A binder for this site on DtcB, a Detocs response regulatory protein from Enterobacterales, faces mixed chemistry. Aromatic and aliphatic side chains lie among charged groups and exposed strand backbone, so the binder must cover nonpolar surface while offering partners to the polar atoms it takes away from water.

Target sequence: MKILIADDNIQKQRVLRTCIEENFGSSDITQTFSFTTTIKALTSSVKFDIILLDMTMPNYDSKEPMNNDGKMRTLAGQDVITKMAYRGITTPTIIVTQFEVFGRHSSLKPISEIAQELIASYPNIVKGYVLFDLQSELWKTDLIKKITEL

Starting nanobody: EVQLVESGGGLVQAGDSLRLSCTASGRIPGNYAMAWFRQAPGKEREFVSVIYTRTGSTDYADSVRGRFSISADSAKNTVYLQMNSLKPEDTAVYYCAVLPYRIDSSGEILVSKPHWGQGTQVTVSS

Structure prediction before any mutation:
């Protein structure tokens, strides 16, 4: 089983990797930390079976030199999903986020509304979301269940 | 621990007005907003209005702009939603929220642990 974990948070990446290794026995995990490297991985010759996708990521990895200010990409996870759909990449994707409410433009959106819109628009790609919280174990059970039900 | 108590919901007719209130108690983090969200049957919870308590700045969903007004009494940790010219599509459970937030480098408001009230039902009959 080939899993892509796309998330800029190093501690969250480590905890997600450990959760997958302990519960699925798969060791074929690819980890990306920015929008650009995630798109590069998805357009490579490697076919992923599952994507665990954060909603917020910078455009570039933090170690890359760049002329722009390394700005966070607003709703980067949504942009990944849109690019997957445009390119015909239909890998099952679960959103894994620590943020429950997002402010965009002049409004606030709960992750439940964002995810429902994405599921409605891209049902072959988006399979649900998991609220991640380092201080709780409940997200692990939810994530394992969602992966198992794919 | 933050606790929220909403009140003021009920059954009204189209064109009527209703005023919701929500009182927050307990420890409230430094920078926060107070907000109203709503959830109609079969739909996801959606934003209605927000007030940023430090600045007094407010905002509204387009569907309620000009009809609803949010205000706060910061001394009482209470937020109010004045709902005028109510329509049947305003029928929903209305949730008060305390939103401890941060702003990322792109200007995005991010809330990892909102505090939600239990909700109050508003029903608008035609």
């Amino acid at each position: 089983m080939k899993i892509l974990i796309a998330d800029d948070n190093i501690q969250k990446q480590r905890v997600l990797r450990t959760c997958i290794e302990e519960n699925f026995g798969s060791s074929d995990i690819t980890q990306t930390f920015s929008f650009t490297t995630t798109i590069k991985a998805l357009t490579s010759s490697v076919k992923f079976d599952i994507i665990l996708l954060d909603m917020t990521m910078p455009n570039y990895d933090s170690k890359e030199p760049m002329n722009n200010d390394g700005k966070m990409r607003t709703l980067a996870g949504q942009d990944v999903i849109t690019k997957m759909a445009y390119r015909g990449i239909t890998t099952p994707t679960i959103i894994v986020t620590q943020f429950e409410v997002f402010g965009r433009h002049s409004s606030l959106k709960p992750i439940s509304e964002i995810a429902q819109e994405l599921i409605a628009s891209y049902p072959n790609i988006v399979k649900g979301y998991v609220l991640f919280d380092l201080q709780s174990e409940l997200w692990k059970t939810d994530l394992i269940k969602k992966i198992t039900e794919l | 621990e933050v606790q929220l108590v909403e009140s003021g919901g009920g059954l009204v007719q189209a064109g009527d007005s209703l005023r919701l209130s929500c009182t927050a108690s307990g420890r409230i983090p430094g920078n926060y907003a107070m907000a109203w969200f709503r959830q109609a049957p079969g739909k996801e919870r959606e934003f209605v209005s927000v007030i940023y308590t430090r600045t007094g700045s407010t905002d509204y969903a387009d569907s309620v702009r000009g009809r609803f007004s949010i205000s706060a009494d910061s001394a009482k940790n209470t937020v109010y939603l004045q709902m005028n010219s109510l329509k049947p599509e305003d029928t929903a459970v209305y949730y008060c929220a305390v939103l401890p937030y941060r702003i990322d480098s792109s200007g995005e408001i991010l809330v990892s642990k909102p505090h939600w009230g239990q909700g109050t039902q508003v029903t608008v009959s035609s």

Every structure and every effect on binding described here is computed rather than measured. Residues are numbered sequentially along each chain, not by an antibody scheme. Each variant is compared with the parent sequence, meaning the best design so far.

## Variant 1

Problem: What happens on changing the binder's CDR3 leucine 110 to proline?

Solution: The substitution is predicted to destabilize the complex greatly. Leu110 rests against target Phe99 and Phe102, whereas the variant cannot be placed reliably. Proline shortens the side chain's reach and restricts the backbone, and either effect could spoil that fit.

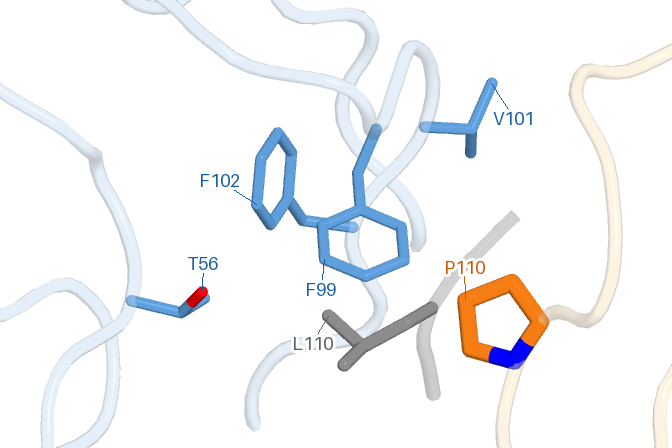
Leucine 110 to proline, overlaid on the parent pose near target Phe99 and Phe102, with the old side chain gray, the new one orange and target residues blue. Each close-up shows one of several predicted models, with close polar atoms joined by dashes; the description keeps to bonds found in a majority of the models.

## Variant 2

Problem: How does CDR3 respond to serine 105 to glycine with serine 112 to threonine?

Solution: This variant scores below the parent sequence. Binder Ser105 hydrogen-bonds to the backbone of target Met72, and binder Ser112 lies against target Phe99. Their replacements only graze the target. New contacts from binder Asp104 and Glu108 to target Thr74 apparently do not compensate, though neither substitution can be blamed alone.

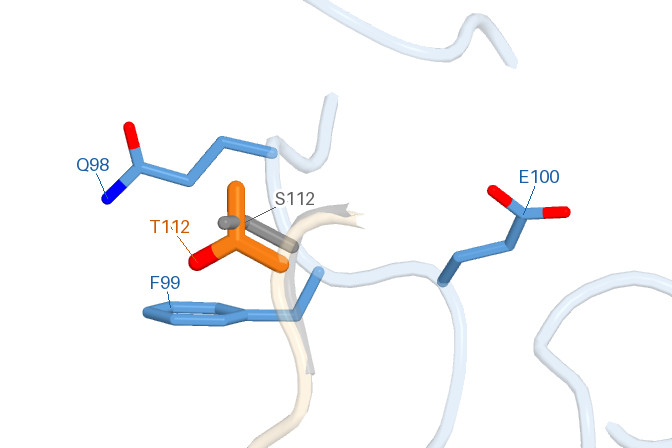
Serine 112 to threonine beside target Gln98, Phe99 and Glu100.

## Variant 3

Problem: What follows from leucine 99 to isoleucine plus serine 106 to alanine in CDR3?

Solution: The pair is computed to be strongly unfavorable. In the parent sequence, binder Leu99 brushes target Leu108, while binder Ser106 touches target Met72 and hydrogen-bonds to Thr74. Alanine lacks the hydroxyl for that bond, but with two changes and no dependable model, the cause stays open.

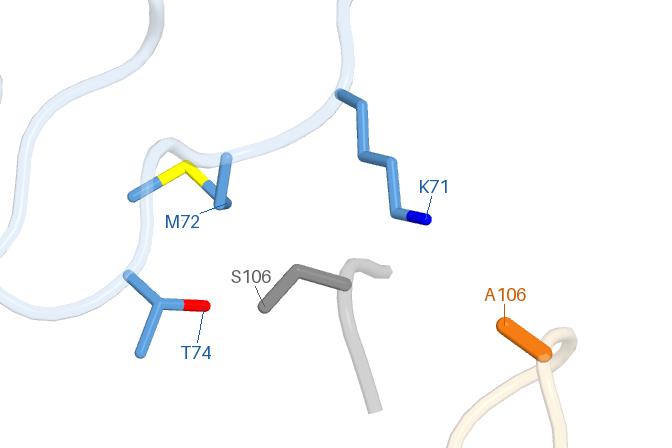
Serine 106 to alanine, overlaid on the parent pose near target Lys71, Met72 and Thr74.

## Variant 4

Problem: Change CDR3 isoleucine 109 to threonine and proline 114 to asparagine. What is the effect?

Solution: The result is a much poorer predicted binder. Ile109 shares a backbone hydrogen bond with target Gly103, and Pro114 sits against target Glu100. The variant has no convincing bound arrangement, perhaps because one or both substitutions alter the loop's shape.

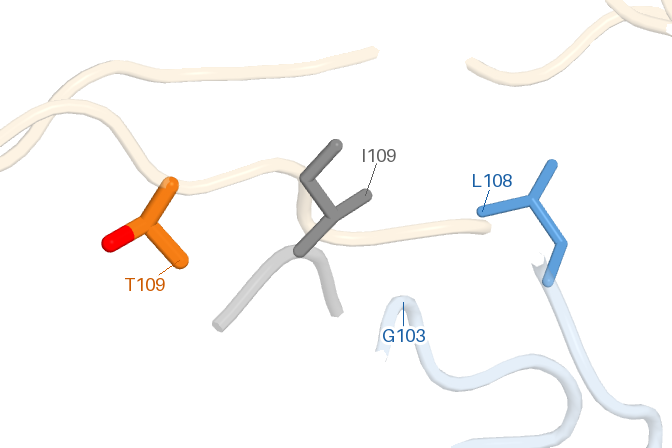
Isoleucine 109 to threonine, overlaid on the parent pose near target Gly103 and Leu108.

## Variant 5

Problem: What does the binder's isoleucine 109 to glutamine do alone?

Solution: It is predicted to weaken binding sharply. The backbone hydrogen bond to target Gly103 disappears, and Gln109 only skims that residue and Thr74. Binder Asp104 and Ser105 also lose their contacts with target Met72, as does binder Phe47 with target Ser107. Glutamine has the same backbone atoms, so the isoleucine side chain probably helps position the loop.

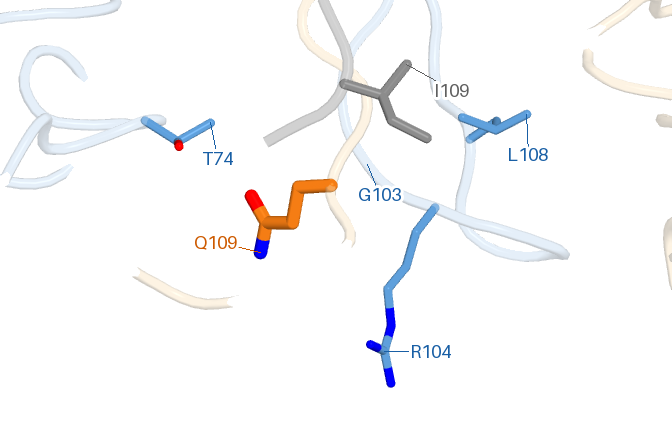
Isoleucine 109 to glutamine among target Thr74, Gly103, Arg104 and Leu108.

## Variant 6

Problem: How does CDR3 leucine 99 to methionine fare?

Solution: It scores far below the parent sequence. Leu99 makes only glancing contact with target Leu108, yet the methionine variant yields no trustworthy complex. The contacts do not explain this, although leucine may support the binder's own structure.

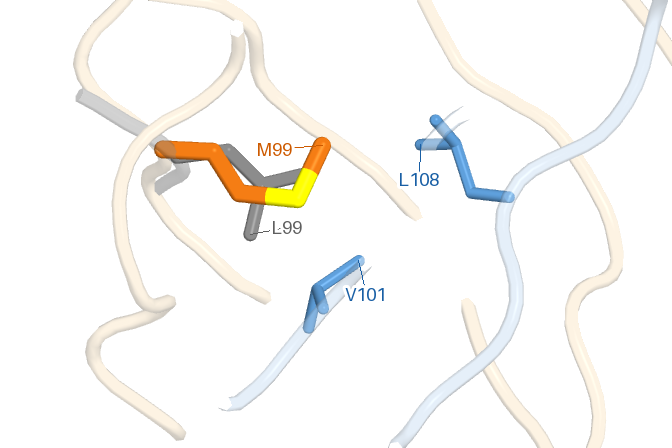
Leucine 99 to methionine, overlaid on the parent pose near target Val101 and Leu108.

## Variant 7

Problem: What comes of combining the binder's leucine 99 to proline and isoleucine 109 to arginine?

Solution: Together they are predicted to destabilize the complex severely. The original residues lightly touch target Leu108 and bond to the backbone of Gly103, respectively, while the new contacts are too uncertain to read. Both positions have proved sensitive alone, so either could be responsible.

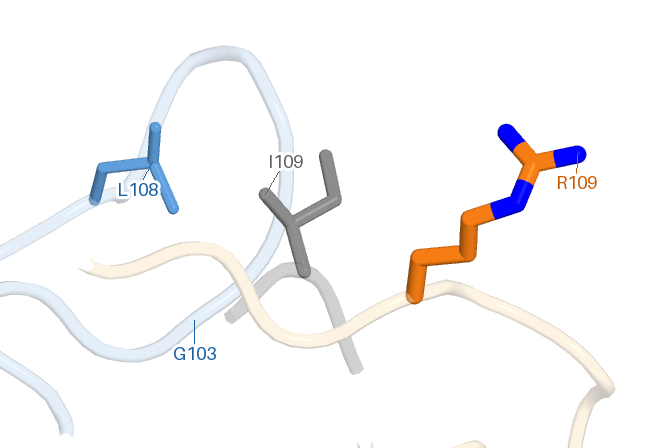
Isoleucine 109 to arginine near target Gly103 and Leu108.

## Variant 8

Problem: What comes of CDR3 arginine 102 to lysine with serine 112 to arginine?

Solution: The pair is predicted to strengthen binding, and both substitutions enter the parent sequence. Lys102 keeps its predecessor's contact with target Phe99. Arg112 also retains Phe99 contact, while reaching target Gln98 to lie against it and form a hydrogen bond. Binder Glu108 gains contact with target Thr74. Arginine's length and polar tip plausibly help at 112, but the two substitutions are not tested separately.

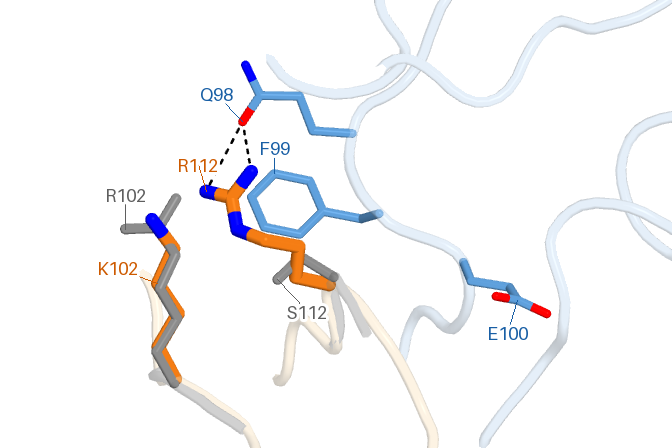
Serine 112 to arginine and arginine 102 to lysine with target Gln98, Phe99 and Glu100.

## Variant 9

Problem: How do CDR2 aspartate 59 to threonine and CDR3 proline 114 to glutamine affect the complex?

Solution: They are computed to be highly unfavorable. Asp59 touches target Ser106 and Pro114 touches target Glu100, but the variant's position on the target is unresolved. This second setback involving Pro114 casts suspicion on its loss without isolating it.

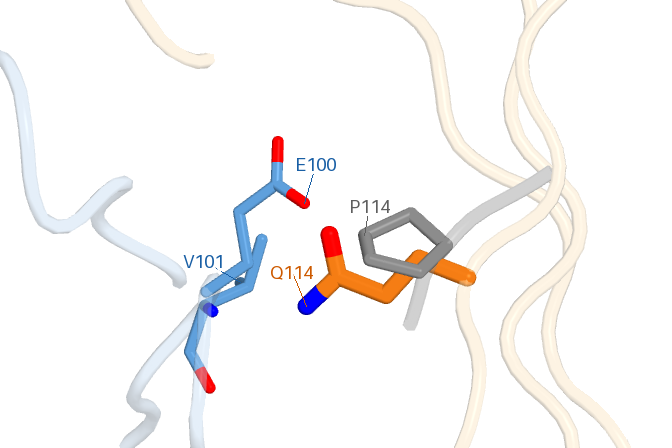
Proline 114 to glutamine, overlaid on the parent pose near target Glu100 and Val101.

## Variant 10

Problem: What results from the binder's serine 106 to tyrosine?

Solution: The variant is a poorer predicted binder. Serine's hydrogen bond to target Thr74 gives way to tyrosine packing against target Lys71 and Met72, and binder Ser105 loses its bond to the Met72 backbone. The ring seems to disturb two polar contacts worth more than its added surface.

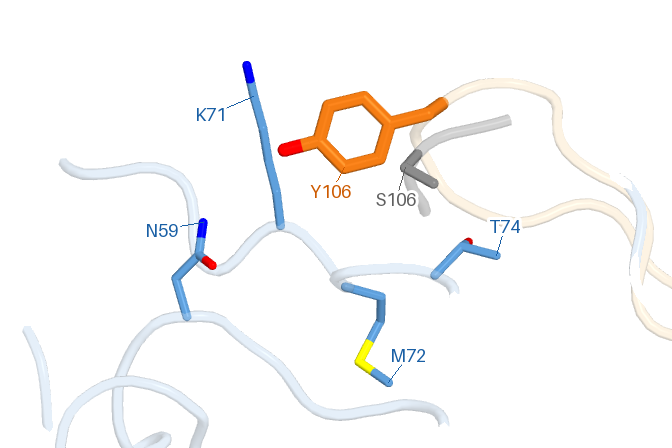
Serine 106 to tyrosine beside target Lys71, Met72 and Thr74.

## Variant 11

Problem: Taken alone, what does the binder's proline 114 to leucine do?

Solution: Binding is predicted to weaken greatly. Proline lies against target Glu100, while leucine leaves no reliable interface to inspect. This isolates position 114 and agrees with the asparagine and glutamine variants, suggesting that proline's backbone constraint matters more than nonpolar character alone.

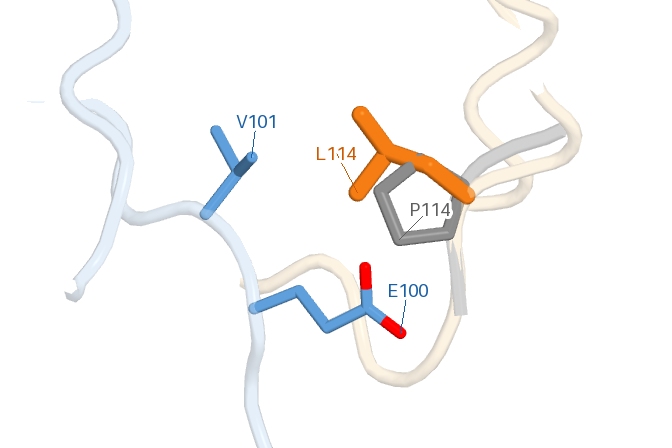
Proline 114 to leucine beside target Glu100 and Val101.

## Variant 12

Problem: What is the effect of CDR3 glutamate 108 to aspartate?

Solution: The variant scores about level with the parent sequence and is not kept. Aspartate preserves glutamate's contact with target Thr74, adds a hydrogen bond to it and forms a salt bridge with target Arg104. Such interactions may merely repay the cost of removing water from charged groups.

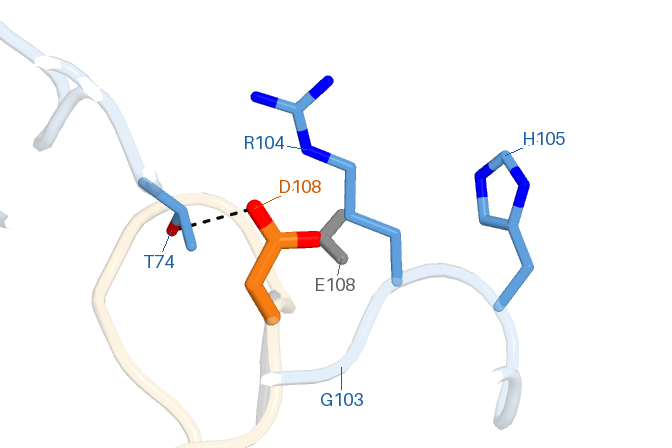
Glutamate 108 to aspartate near target Thr74 and Arg104.

## Variant 13

Problem: How does CDR3 take valine 111 to lysine with arginine 112 to tyrosine?

Solution: This is a far poorer predicted binder. Val111 makes backbone hydrogen bonds with target Glu100 and Val101 and nestles against the latter, while Arg112 engages target Gln98 and Phe99. No credible complex emerges for the variant. A charge beside nonpolar Val101 could be costly, but tyrosine may contribute too.

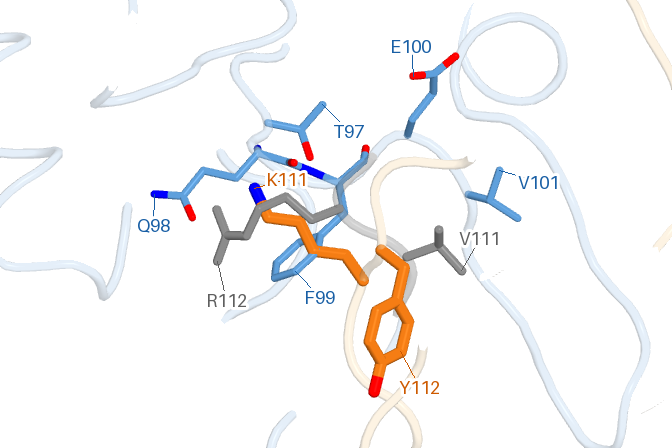
Valine 111 to lysine and arginine 112 to tyrosine, overlaid on the parent pose along target Thr97 to Val101.

## Variant 14

Problem: What does the binder's arginine 112 to tyrosine do by itself?

Solution: It scores below the parent sequence. Tyrosine still touches target Gln98 but gives up the hydrogen bond to it and the Phe99 contact, and binder Trp116 loses its bond to target Glu100. Target Asp133 gains a hydrogen bond from binder Tyr112 and a salt bridge from Lys113, apparently an insufficient exchange. The milder decline implies that Lys111 adds to the damage in the previous variant.

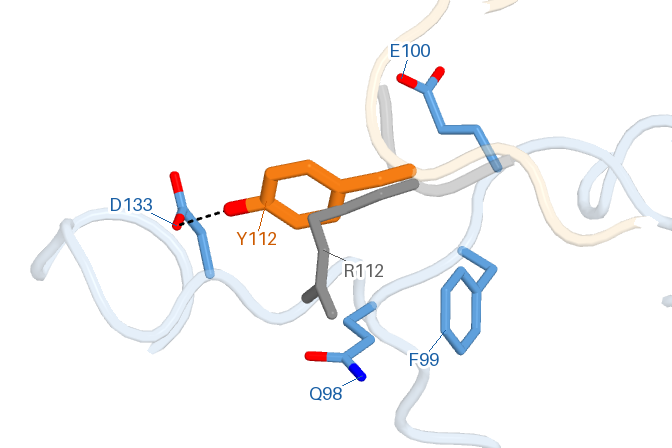
Arginine 112 to tyrosine with target Gln98, Phe99, Glu100 and Asp133.

## Variant 15

Problem: Pair the binder's leucine 110 to glutamine with arginine 112 to alanine. What happens?

Solution: The combination is computed to be very unfavorable. Both positions still touch target Phe99, but Gln110 loses target Phe102 and Ala112 loses target Gln98. Contacts from binder Glu44 to target Glu113 and binder Lys102 to Phe99 also lapse. Poorer coverage of the aromatic rings and the missing hydrogen bond may both count.

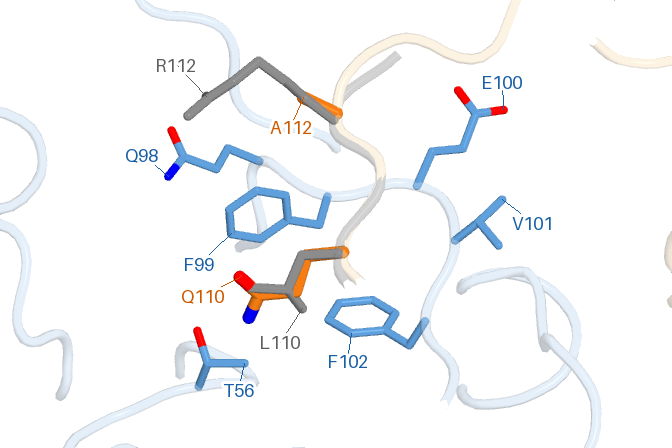
Leucine 110 to glutamine and arginine 112 to alanine near target Gln98, Phe99 and Phe102.

## Variant 16

Problem: What happens on changing the binder's glutamate 108 to leucine?

Solution: The substitution is predicted to stabilize the complex and joins the parent sequence. Glutamate lies against target Thr74, whereas leucine meets target Leu75. Elsewhere, binder Phe37 gains contact with target Val101, binder Ser106 with target Met72, and binder Asp59 hydrogen-bonds to the target Ser107 backbone. Binder Glu44 leaves target Glu113. Since aspartate's extra polar contacts bring no gain, this spot appears to prefer nonpolar packing.

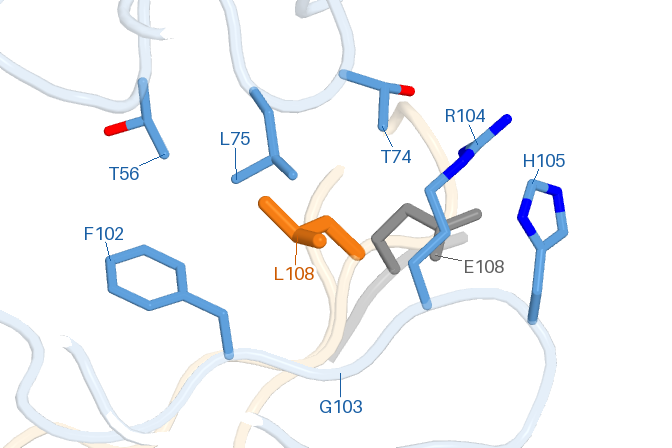
Glutamate 108 to leucine among target Thr74, Leu75, Phe102 and Arg104.

## Variant 17

Problem: How do the binder's leucine 110 to arginine and arginine 112 to tryptophan fare together?

Solution: They score far below the parent sequence. Arg110 still contacts target Phe99 and Phe102, and Trp112 covers target Gln98 and Phe99, but the hydrogen bond to Gln98 is gone. Binder Asp59 loses its bond to target Ser107, and binder Lys102 leaves Phe99. In exchange, binder Leu108 reaches Phe102, and binder Glu46 no longer sits near the like charge of target Glu113. Contact need not mean compatibility: arginine may pay heavily to bury its charge where leucine fits.

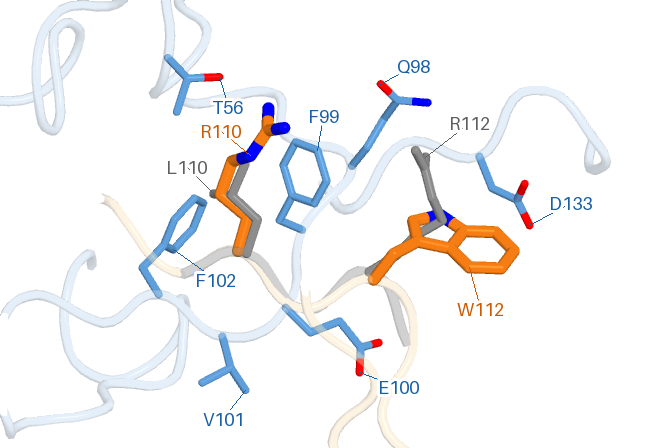
Leucine 110 to arginine and arginine 112 to tryptophan near target Gln98, Phe99 and Phe102.

## Variant 18

Problem: What does CDR2 valine 50 to isoleucine do?

Solution: It is predicted to weaken binding. Valine sits against target Leu108, which the larger isoleucine only grazes. Binder Phe37 loses target Val101, and binder Asp59 loses its bond to target Ser107, although binder Ser106 and Leu108 gain contacts with target Arg104 and Gly103, respectively. The extra carbon may shift how the two surfaces meet.

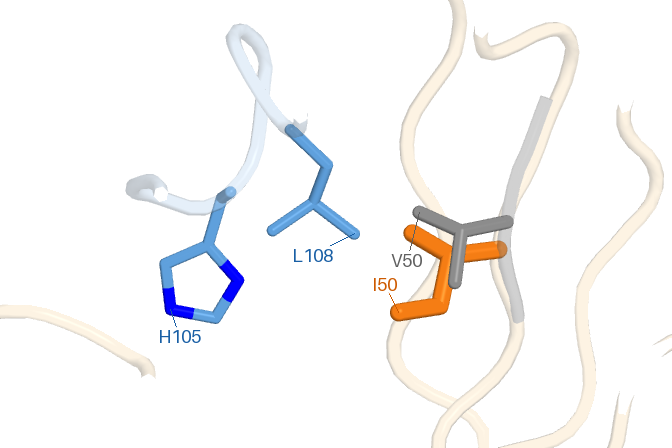
Valine 50 to isoleucine beside target His105 and Leu108.

## What this target wants

The best design carries arginine 102 to lysine, glutamate 108 to leucine and serine 112 to arginine. It is a far better predicted binder than the starting nanobody, and its interface is modelled with confidence.

Final sequence: EVQLVESGGGLVQAGDSLRLSCTASGRIPGNYAMAWFRQAPGKEREFVSVIYTRTGSTDYADSVRGRFSISADSAKNTVYLQMNSLKPEDTAVYYCAVLPYKIDSSGLILVRKPHWGQGTQVTVSS

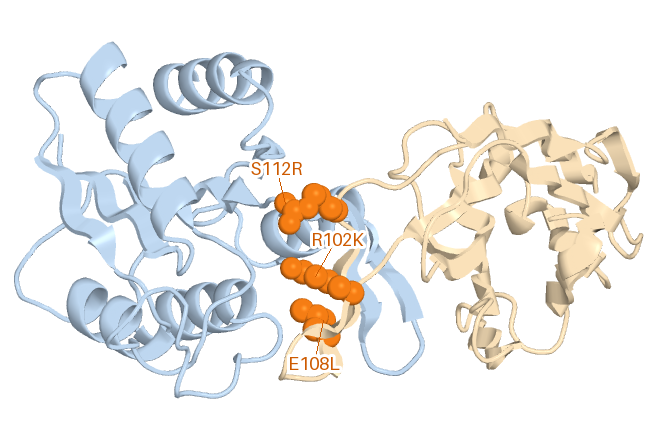
The whole final complex, with the target pale blue, the binder pale orange and the side chains that differ from the start as orange spheres.

The predictions favor a CDR3 that pairs its backbone with the target strand, through binder Ile109 to target Gly103 and binder Val111 to target Glu100 and Val101. Around this pairing they favor aliphatic side chains, with binder Leu110 on target Phe99 and Phe102 and binder Leu108 on target Leu75. Position 112 suits a long hydrogen-bond donor that reaches target Gln98, while small serines at binder 105 and 106 suit the target's Met72 backbone and Thr74. Outside CDR3, binder Phe37, Phe47 and Val50 cover target Leu108, and binder Asp59 and Trp116 supply hydrogen bonds.

The predictions also favor keeping binder Leu99, Ile109 and Pro114, which probably shape the loop. They argue against added bulk at binder 50 and 106, tyrosine at 112 and proline at 110. On the less direct evidence of paired substitutions, they also disfavor polar or charged residues at 110 and lysine at 111.